Fitting a nanobody to a bacterial monooxygenase

A site built from both helices and a strand poses a mixed chemical problem. Helices keep most of their backbone hydrogen bonds to themselves and present side chains, while a strand can offer its backbone as well. On this target, a bacterial antibiotic biosynthesis monooxygenase, the site also mixes greasy residues with charged and polar ones, so a binder has to cover hydrophobic surface without leaving polar groups stranded away from water.

The target sequence is: MTVNVLAHFVARADRAEQLATLLTGLIAPTRAEAGCRMYTLWRNREDPRRFTMVETWDSDAALDTHLATPHVQNAVTKLDELLDEPLRLERCSNCGG

The binder is a nanobody (VHH), starting from: QVQLVESGGGLVQAGGSLRLSCVVSGSTFSRSNMGWYRQAPGKQRELVAAIMSNGITNYVDSVKGRFTISKDNAKKTVYLQMNSLKPEDTADYFCNLLTFGVTLNMVWGQGTQVTVSS

In silico complex, binder last:
Amino acid sequence: MTVNVLAHFVARADRAEQLATLLTGLIAPTRAEAGCRMYTLWRNREDPRRFTMVETWDSDAALDTHLATPHVQNAVTKLDELLDEPLRLERCSNCGG
Amino acid sequence: QVQLVESGGGLVQAGGSLRLSCVVSGSTFSRSNMGWYRQAPGKQRELVAAIMSNGITNYVDSVKGRFTISKDNAKKTVYLQMNSLKPEDTADYFCNLLTFGVTLNMVWGQGTQVTVSS
């Protein structure tokens, strides 16, 4: 069963561009992973400190493997100084469309 | 509340070995991702080794073949066996626990210093 993920990020004041760079840097290596179906970064138009990574994975195991990769692990260590609140990760079922 | 306590750091000559330990309290240890990170003065914290809840391990290239991460679920302890140490390995070493629930919960230990002399 595929896994749909929304990962929500809120940057600290004056850190939004650093966060954008960090998150954008994850796109290419993540899309290269075998189980990645979609991995796209969106930035909130009303509050540009807010970002959402919209993801689809082949399975829970594919998502777990992704979270274990060096590129994710390295990014996670930098988030403490960039985020204004804890990263919120939502696992979603397709409910329509 | 989750707490992480590192131990095993110290001064060692190049080529020597150290074993770092990280004891975890207040968590579902077997369902958490665990890792060792290091930070040299003036540098950013970097991943050294990780062991995931599903058993997958990862290492940064500079330590592959020299360092081994492992865990003991009964003792709720993660280890980093460091062999063939080099001066470049000198850093503060931090244990990390990562849980993927509704929010990403990330906990760090206080760190243990490793100094490798030439």

Residues are numbered sequentially along each chain, with no antibody numbering scheme, and the nanobody's binding loops are called CDR1, CDR2 and CDR3. All structures and outcomes here are computed rather than measured, and real binding may differ. Each mutant is made from the running best and compared with it. At first that is the starting nanobody, which has no reliably predicted position on the target.

The first mutant is G101F, which puts a large aromatic ring on a CDR3 glycine with no established contacts. It is predicted to be deleterious. The nanobody's placement remains uncertain, so there are no contacts to explain why, and the glycine stays.

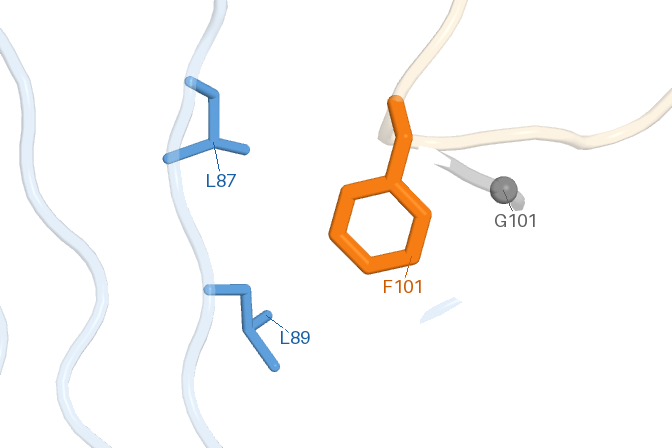
G101F near target L87 and L89, with the old binder laid onto the new pose, the old side chain in gray, the new one in orange and target residues in blue. Only one of the repeated predictions is pictured each time, with dashes for its possible hydrogen bonds; some don't hold up in repeat predictions, and the text doesn't count them.

A50E+L104P adds a negative charge to CDR2 and a proline to CDR3, again at positions with no known partners. The pair is predicted to impair binding, and no convincing pose emerges. Proline restricts the backbone and lacks an amide hydrogen, while glutamate is costly to bury, but either explanation is only a guess here.

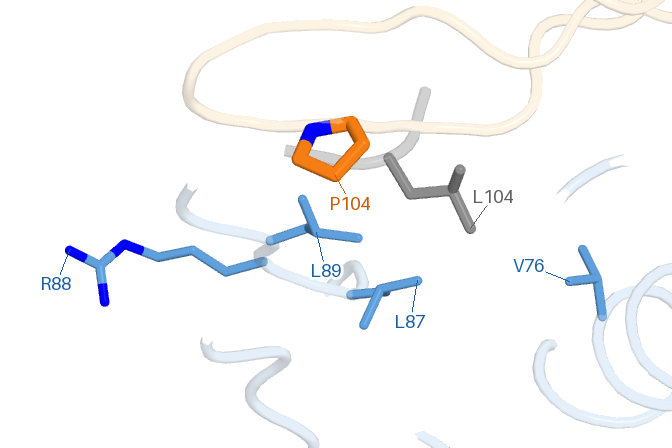
The L104P edit with target V76, L87, R88 and L89.

L98I+L104V exchanges two CDR3 leucines, neither with defined contacts, for beta-branched residues, whose side chains fork right next to the backbone. This mutant is predicted to be beneficial and becomes the running best. The nanobody now has a credible pose, in which its I98 rests against target V76. Its V104 touches target L87 and L89 and forms a backbone-to-backbone hydrogen bond with L87. Beta-branched residues favor an extended chain, which may help CDR3 line up beside the target's strand, although the two edits cannot be credited separately.

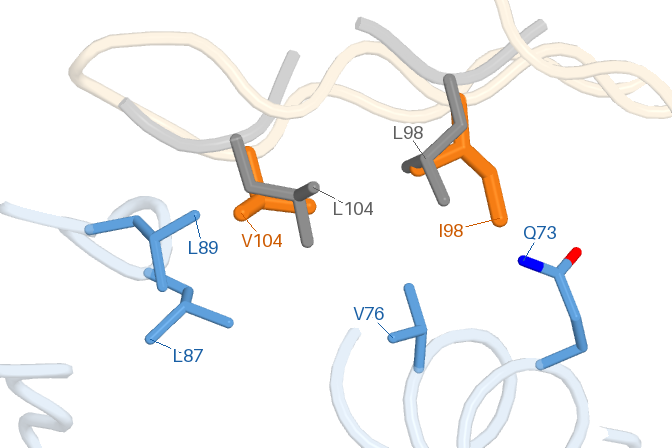
L98I and L104V with target Q73, V76, L87 and L89.

Next comes I56L+F100L. In CDR2, I56 only grazes target T65, whereas F100 in CDR3 lies against target L67, V76 and L89 and hydrogen bonds through its backbone to target R91. The combination is predicted to be deleterious and is dropped. The pose becomes uncertain again. Losing a broad ring from a hydrophobic patch seems the likelier cause, but I56L could contribute.

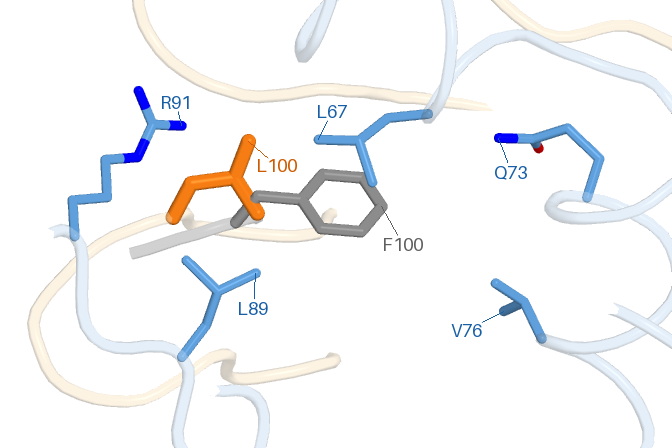
The F100L edit with target L67, Q73, V76, L89 and R91.

N33V replaces a CDR1 asparagine that has no consistent contact with the target. The edit is predicted to improve binding, and it is carried forward. V33 nestles against target L67, A68 and Q73, probably because a compact nonpolar side chain suits this helical surface better than an amide that prefers water. Elsewhere, binder R31 gains a salt bridge to target D64, while binder M52 loses touch with target A68.

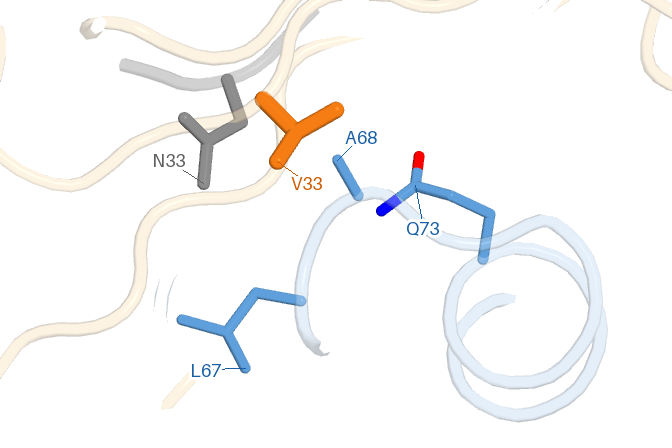
N33V with target L67, A68 and Q73.

T103I+N105R changes the residues on either side of binder V104. T103 leans on target P86, and N105 just brushes the same proline. Together the edits are predicted to be beneficial, and both join the running best. I103 touches target R88 as well as P86, while R105 finds no stable partner and binder F100 loses its contact with target L89. Isoleucine may offer a better surface for the proline ring and the hydrocarbon stem of the arginine, though an indirect effect of R105 cannot be excluded.

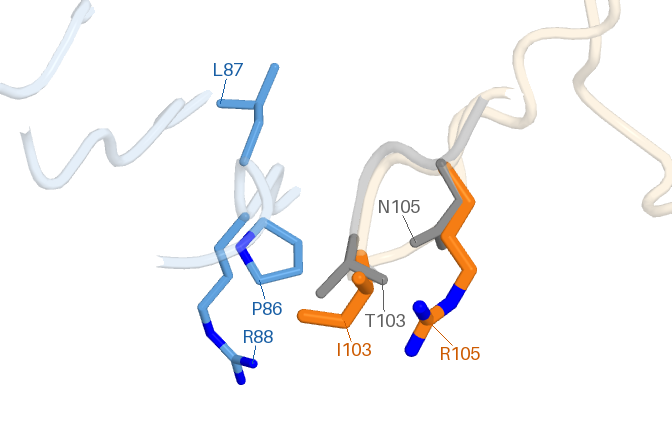
T103I and N105R with target P86, L87 and R88.

M52I puts a branched side chain in place of a flexible CDR2 methionine that lies against target D64. It is predicted to impair binding. I52 keeps that contact and adds target A68, and binder F100 picks up target V76. The rest of CDR2 suffers, however: N54 loses its hydrogen bond to target D64, and A50 and I56 part from target Q73 and T65, respectively. The stiffer residue seems to fit at its neighbors' expense.

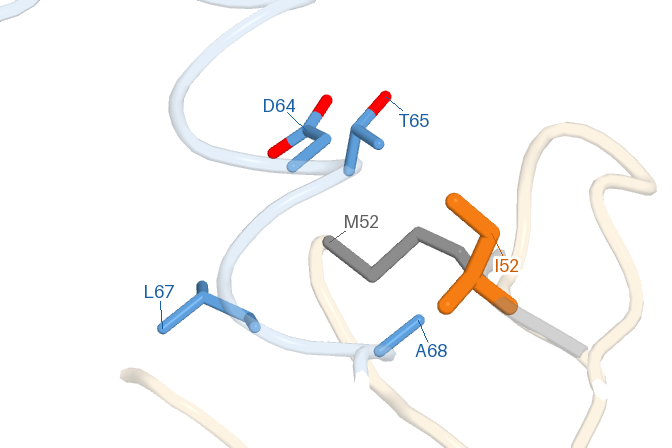
M52I with target D64, T65, L67 and A68.

M52I+V102T combines the same swap beside target D64 with an edit to a CDR3 valine whose backbone pairs with that of target L89. This mutant is predicted to be deleterious. T102 preserves the backbone bond, and binder F100 regains target L89. I52 again touches target D64 and A68 while binder I56 leaves target T65, which suggests a similar disturbance in CDR2.

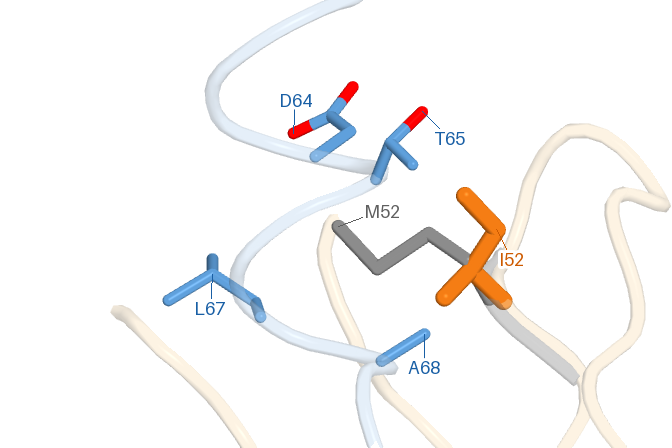
The M52I edit of M52I+V102T, with target D64, T65, L67 and A68.

N58I makes a hydrophobic residue out of a CDR2 asparagine that sits against target P70. The change is predicted to impair binding, so the asparagine stays. I58 reaches target A68 as well as P70, and binder M106 gains target V76, while binder A50 loses target Q73. These exchanges do not clearly explain the result, but they show that touching more residues need not help.

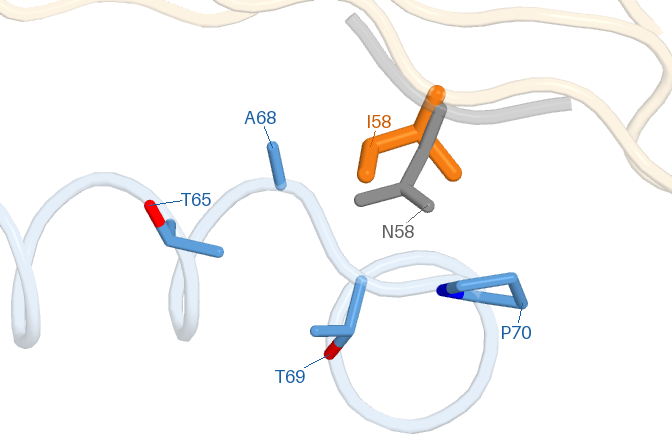
N58I with target T65, A68, T69 and P70.

M52I+N58E edits both the methionine on target D64 and the asparagine on target P70. The pair is predicted to be deleterious. I52 contacts target D64 and A68, and E58 trades target P70 for A68. Binder A50, N54 and I56 lose the same contacts as with M52I alone, so that edit may be enough to account for the outcome.

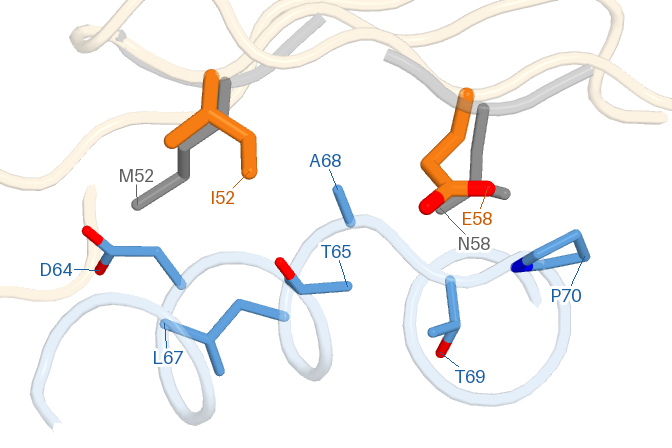
M52I and N58E with target D64, T65, L67, A68, T69 and P70.

In F29S+M52I, a CDR1 phenylalanine with no lasting target contact changes along with the methionine beside target D64. This combination is predicted to impair binding. S29 finds no regular partner either, and I52 touches target D64 and A68. Binder R31 and F100 add packing against target D64 and L89, respectively, yet binder I56 separates from target T65. That loss accompanies each of these M52I mutants, hinting that methionine lets the loop sit better.

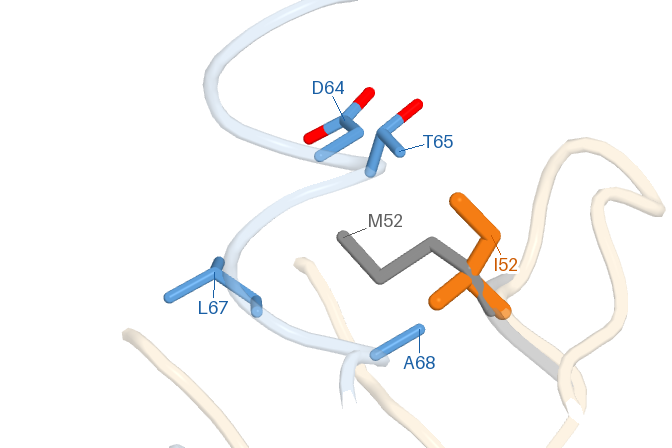
The M52I edit of F29S+M52I, with target D64, T65, L67 and A68.

T28V+N58E alters a CDR1 threonine that makes no persistent contact, together with the asparagine next to target P70. The result is predicted to be neutral, leaving the running best unchanged. V28 remains unengaged, E58 shifts to target A68, and binder A50 loses target Q73. This supports the idea that M52I was the main liability in M52I+N58E, and suggests that the A50 contact alone is not decisive.

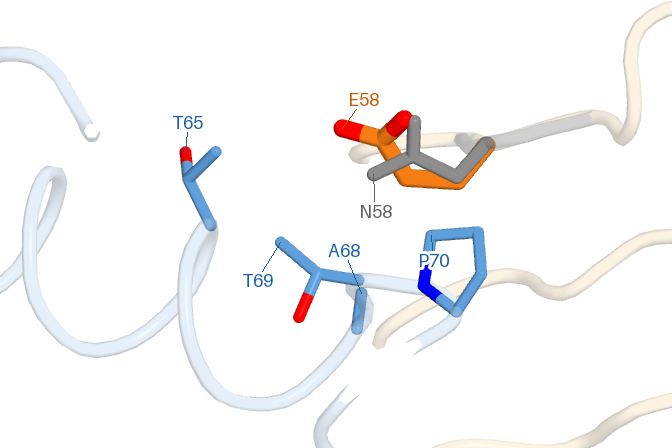
The N58E edit with target T65, A68, T69 and P70.

G101D places an acid at the CDR3 glycine, which now lightly brushes target L89. It is predicted to be neutral and is not kept. D101 only skims target L89 and R91, while binder F100 gains contact with target V76. No salt bridge appears with the arginine, which may be why the nearby opposite charge brings no benefit.

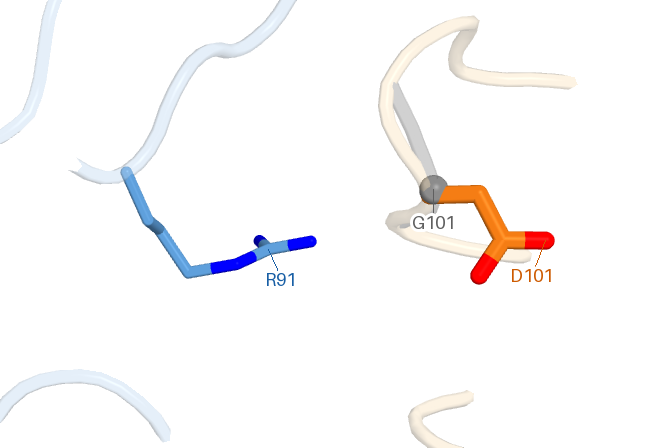
G101D with target R91.

N58Y+V104Y introduces two tyrosines. One replaces the asparagine on target P70, and the other replaces the valine that touches target L87 and L89 and bonds to the L87 backbone. The mutant is predicted to be strongly deleterious. The nanobody can no longer be placed with confidence. A tyrosine at binder position 104 may be too bulky to let the backbones meet, but the one at 58 could share the blame.

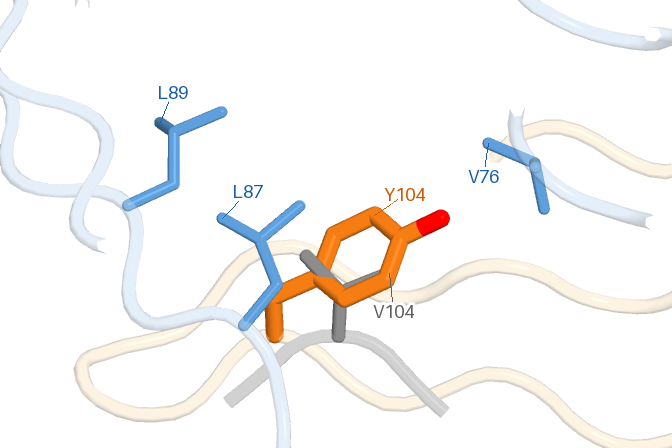
The V104Y edit with target V76, L87 and L89.

I98V trims one carbon from the CDR3 isoleucine resting on target V76. Its effect is predicted to be neutral, and the running best retains isoleucine. V98 still reaches target V76, now joined by binder M106, although target Q73 loses its hydrogen bond with binder Y37 and its contact with binder A50. Either beta-branched residue appears able to serve here.

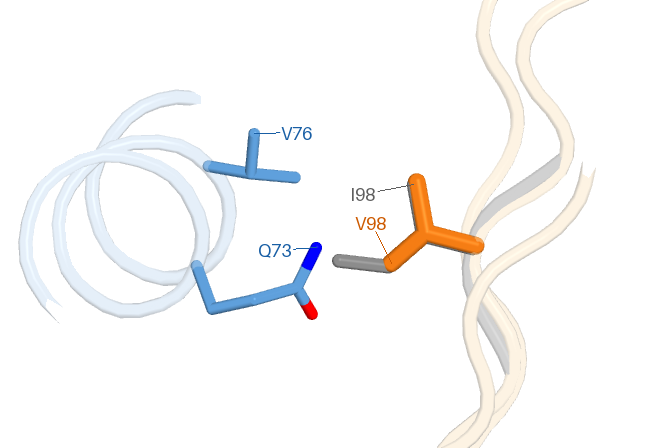
I98V with target Q73 and V76.

V102L+I103E changes the valine whose backbone pairs with target L89 and the isoleucine lying across target P86 and R88. These edits are predicted to leave binding about the same, and neither is adopted. L102 keeps the backbone bond and gains target R88, while E103 retains only target P86. One side chain may be making up for the contact that its neighbor gives away.

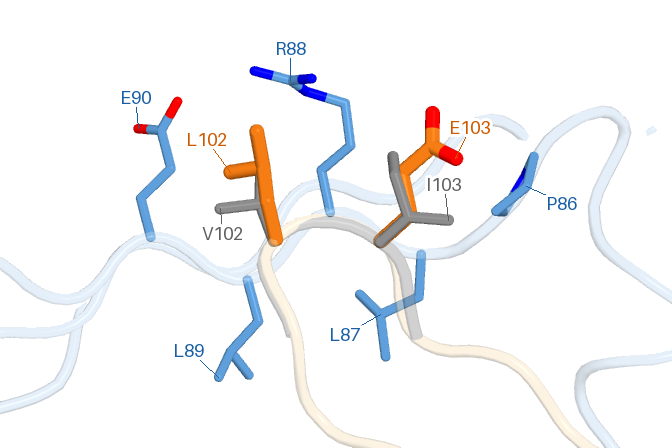
V102L and I103E with target P86, L87, R88, L89 and E90.

V104S substitutes a small polar residue for the valine that sits against target L87 and L89 and pairs with the L87 backbone. It is predicted to impair binding severely. S104 still touches L87, keeps the backbone bond and even adds another hydrogen bond to that backbone, but it no longer reaches L89. Binder F100 gains target V76, L87 and L89, while binder A50 and I103 lose target Q73 and R88, respectively. An extra hydrogen bond is probably poor compensation for nonpolar cover over the two leucines.

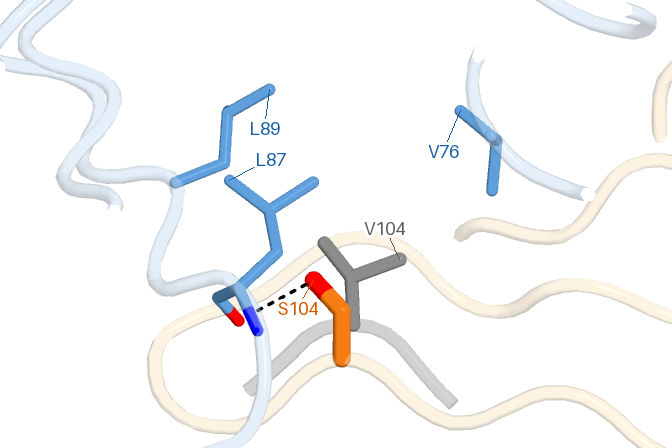
V104S with target V76, L87 and L89.

The best design overall is N33V+L98I+T103I+L104V+N105R. This set of edits is predicted to improve binding greatly over the start, and the interface is modelled with confidence.

Its sequence is: QVQLVESGGGLVQAGGSLRLSCVVSGSTFSRSVMGWYRQAPGKQRELVAAIMSNGITNYVDSVKGRFTISKDNAKKTVYLQMNSLKPEDTADYFCNLITFGVIVRMVWGQGTQVTVSS

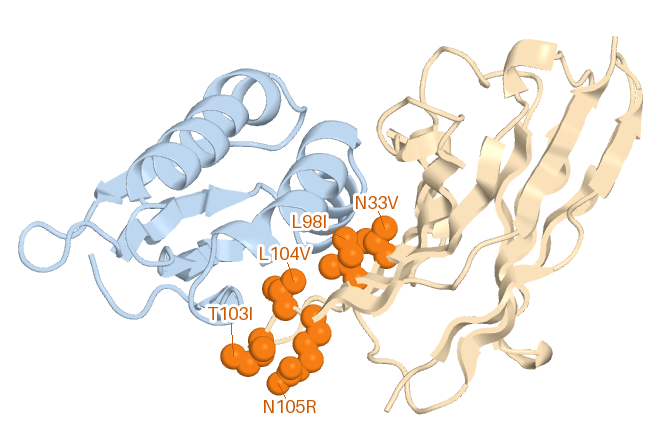
The whole final complex, with the target in pale blue, the binder in pale orange and the side chains that differ from the start as orange spheres.

Against this target, the predictions favor a CDR3 that pairs its backbone with the target's, joining binder positions 102 and 104 to target L89 and L87. Position 104 does best with a compact hydrophobic side chain, valine among those tried. Around it, the favored design has isoleucine or valine at 98 against target V76, phenylalanine at 100 against target L67, and isoleucine at 103 over target P86 and R88, though positions 101 to 103 accept some variation.

On the helices, the predictions favor a small nonpolar residue at binder position 33, a flexible methionine at 52, and polar partners for target D64, supplied by binder R31 and N54. The nanobody's framework also takes part, with Y37 hydrogen bonding to target Q73, L47 against target P70 and Q73, and W108 against target T77.

The edits to avoid are serine at binder position 104 and isoleucine at 52 or 58. Phenylalanine at 101 is disfavored in the starting design, while proline or tyrosine at 104 and leucine at 100 are suspect on the evidence of paired edits only. Overall, the predictions favor snug nonpolar packing that preserves the backbone pairing and leaves neighboring residues seated.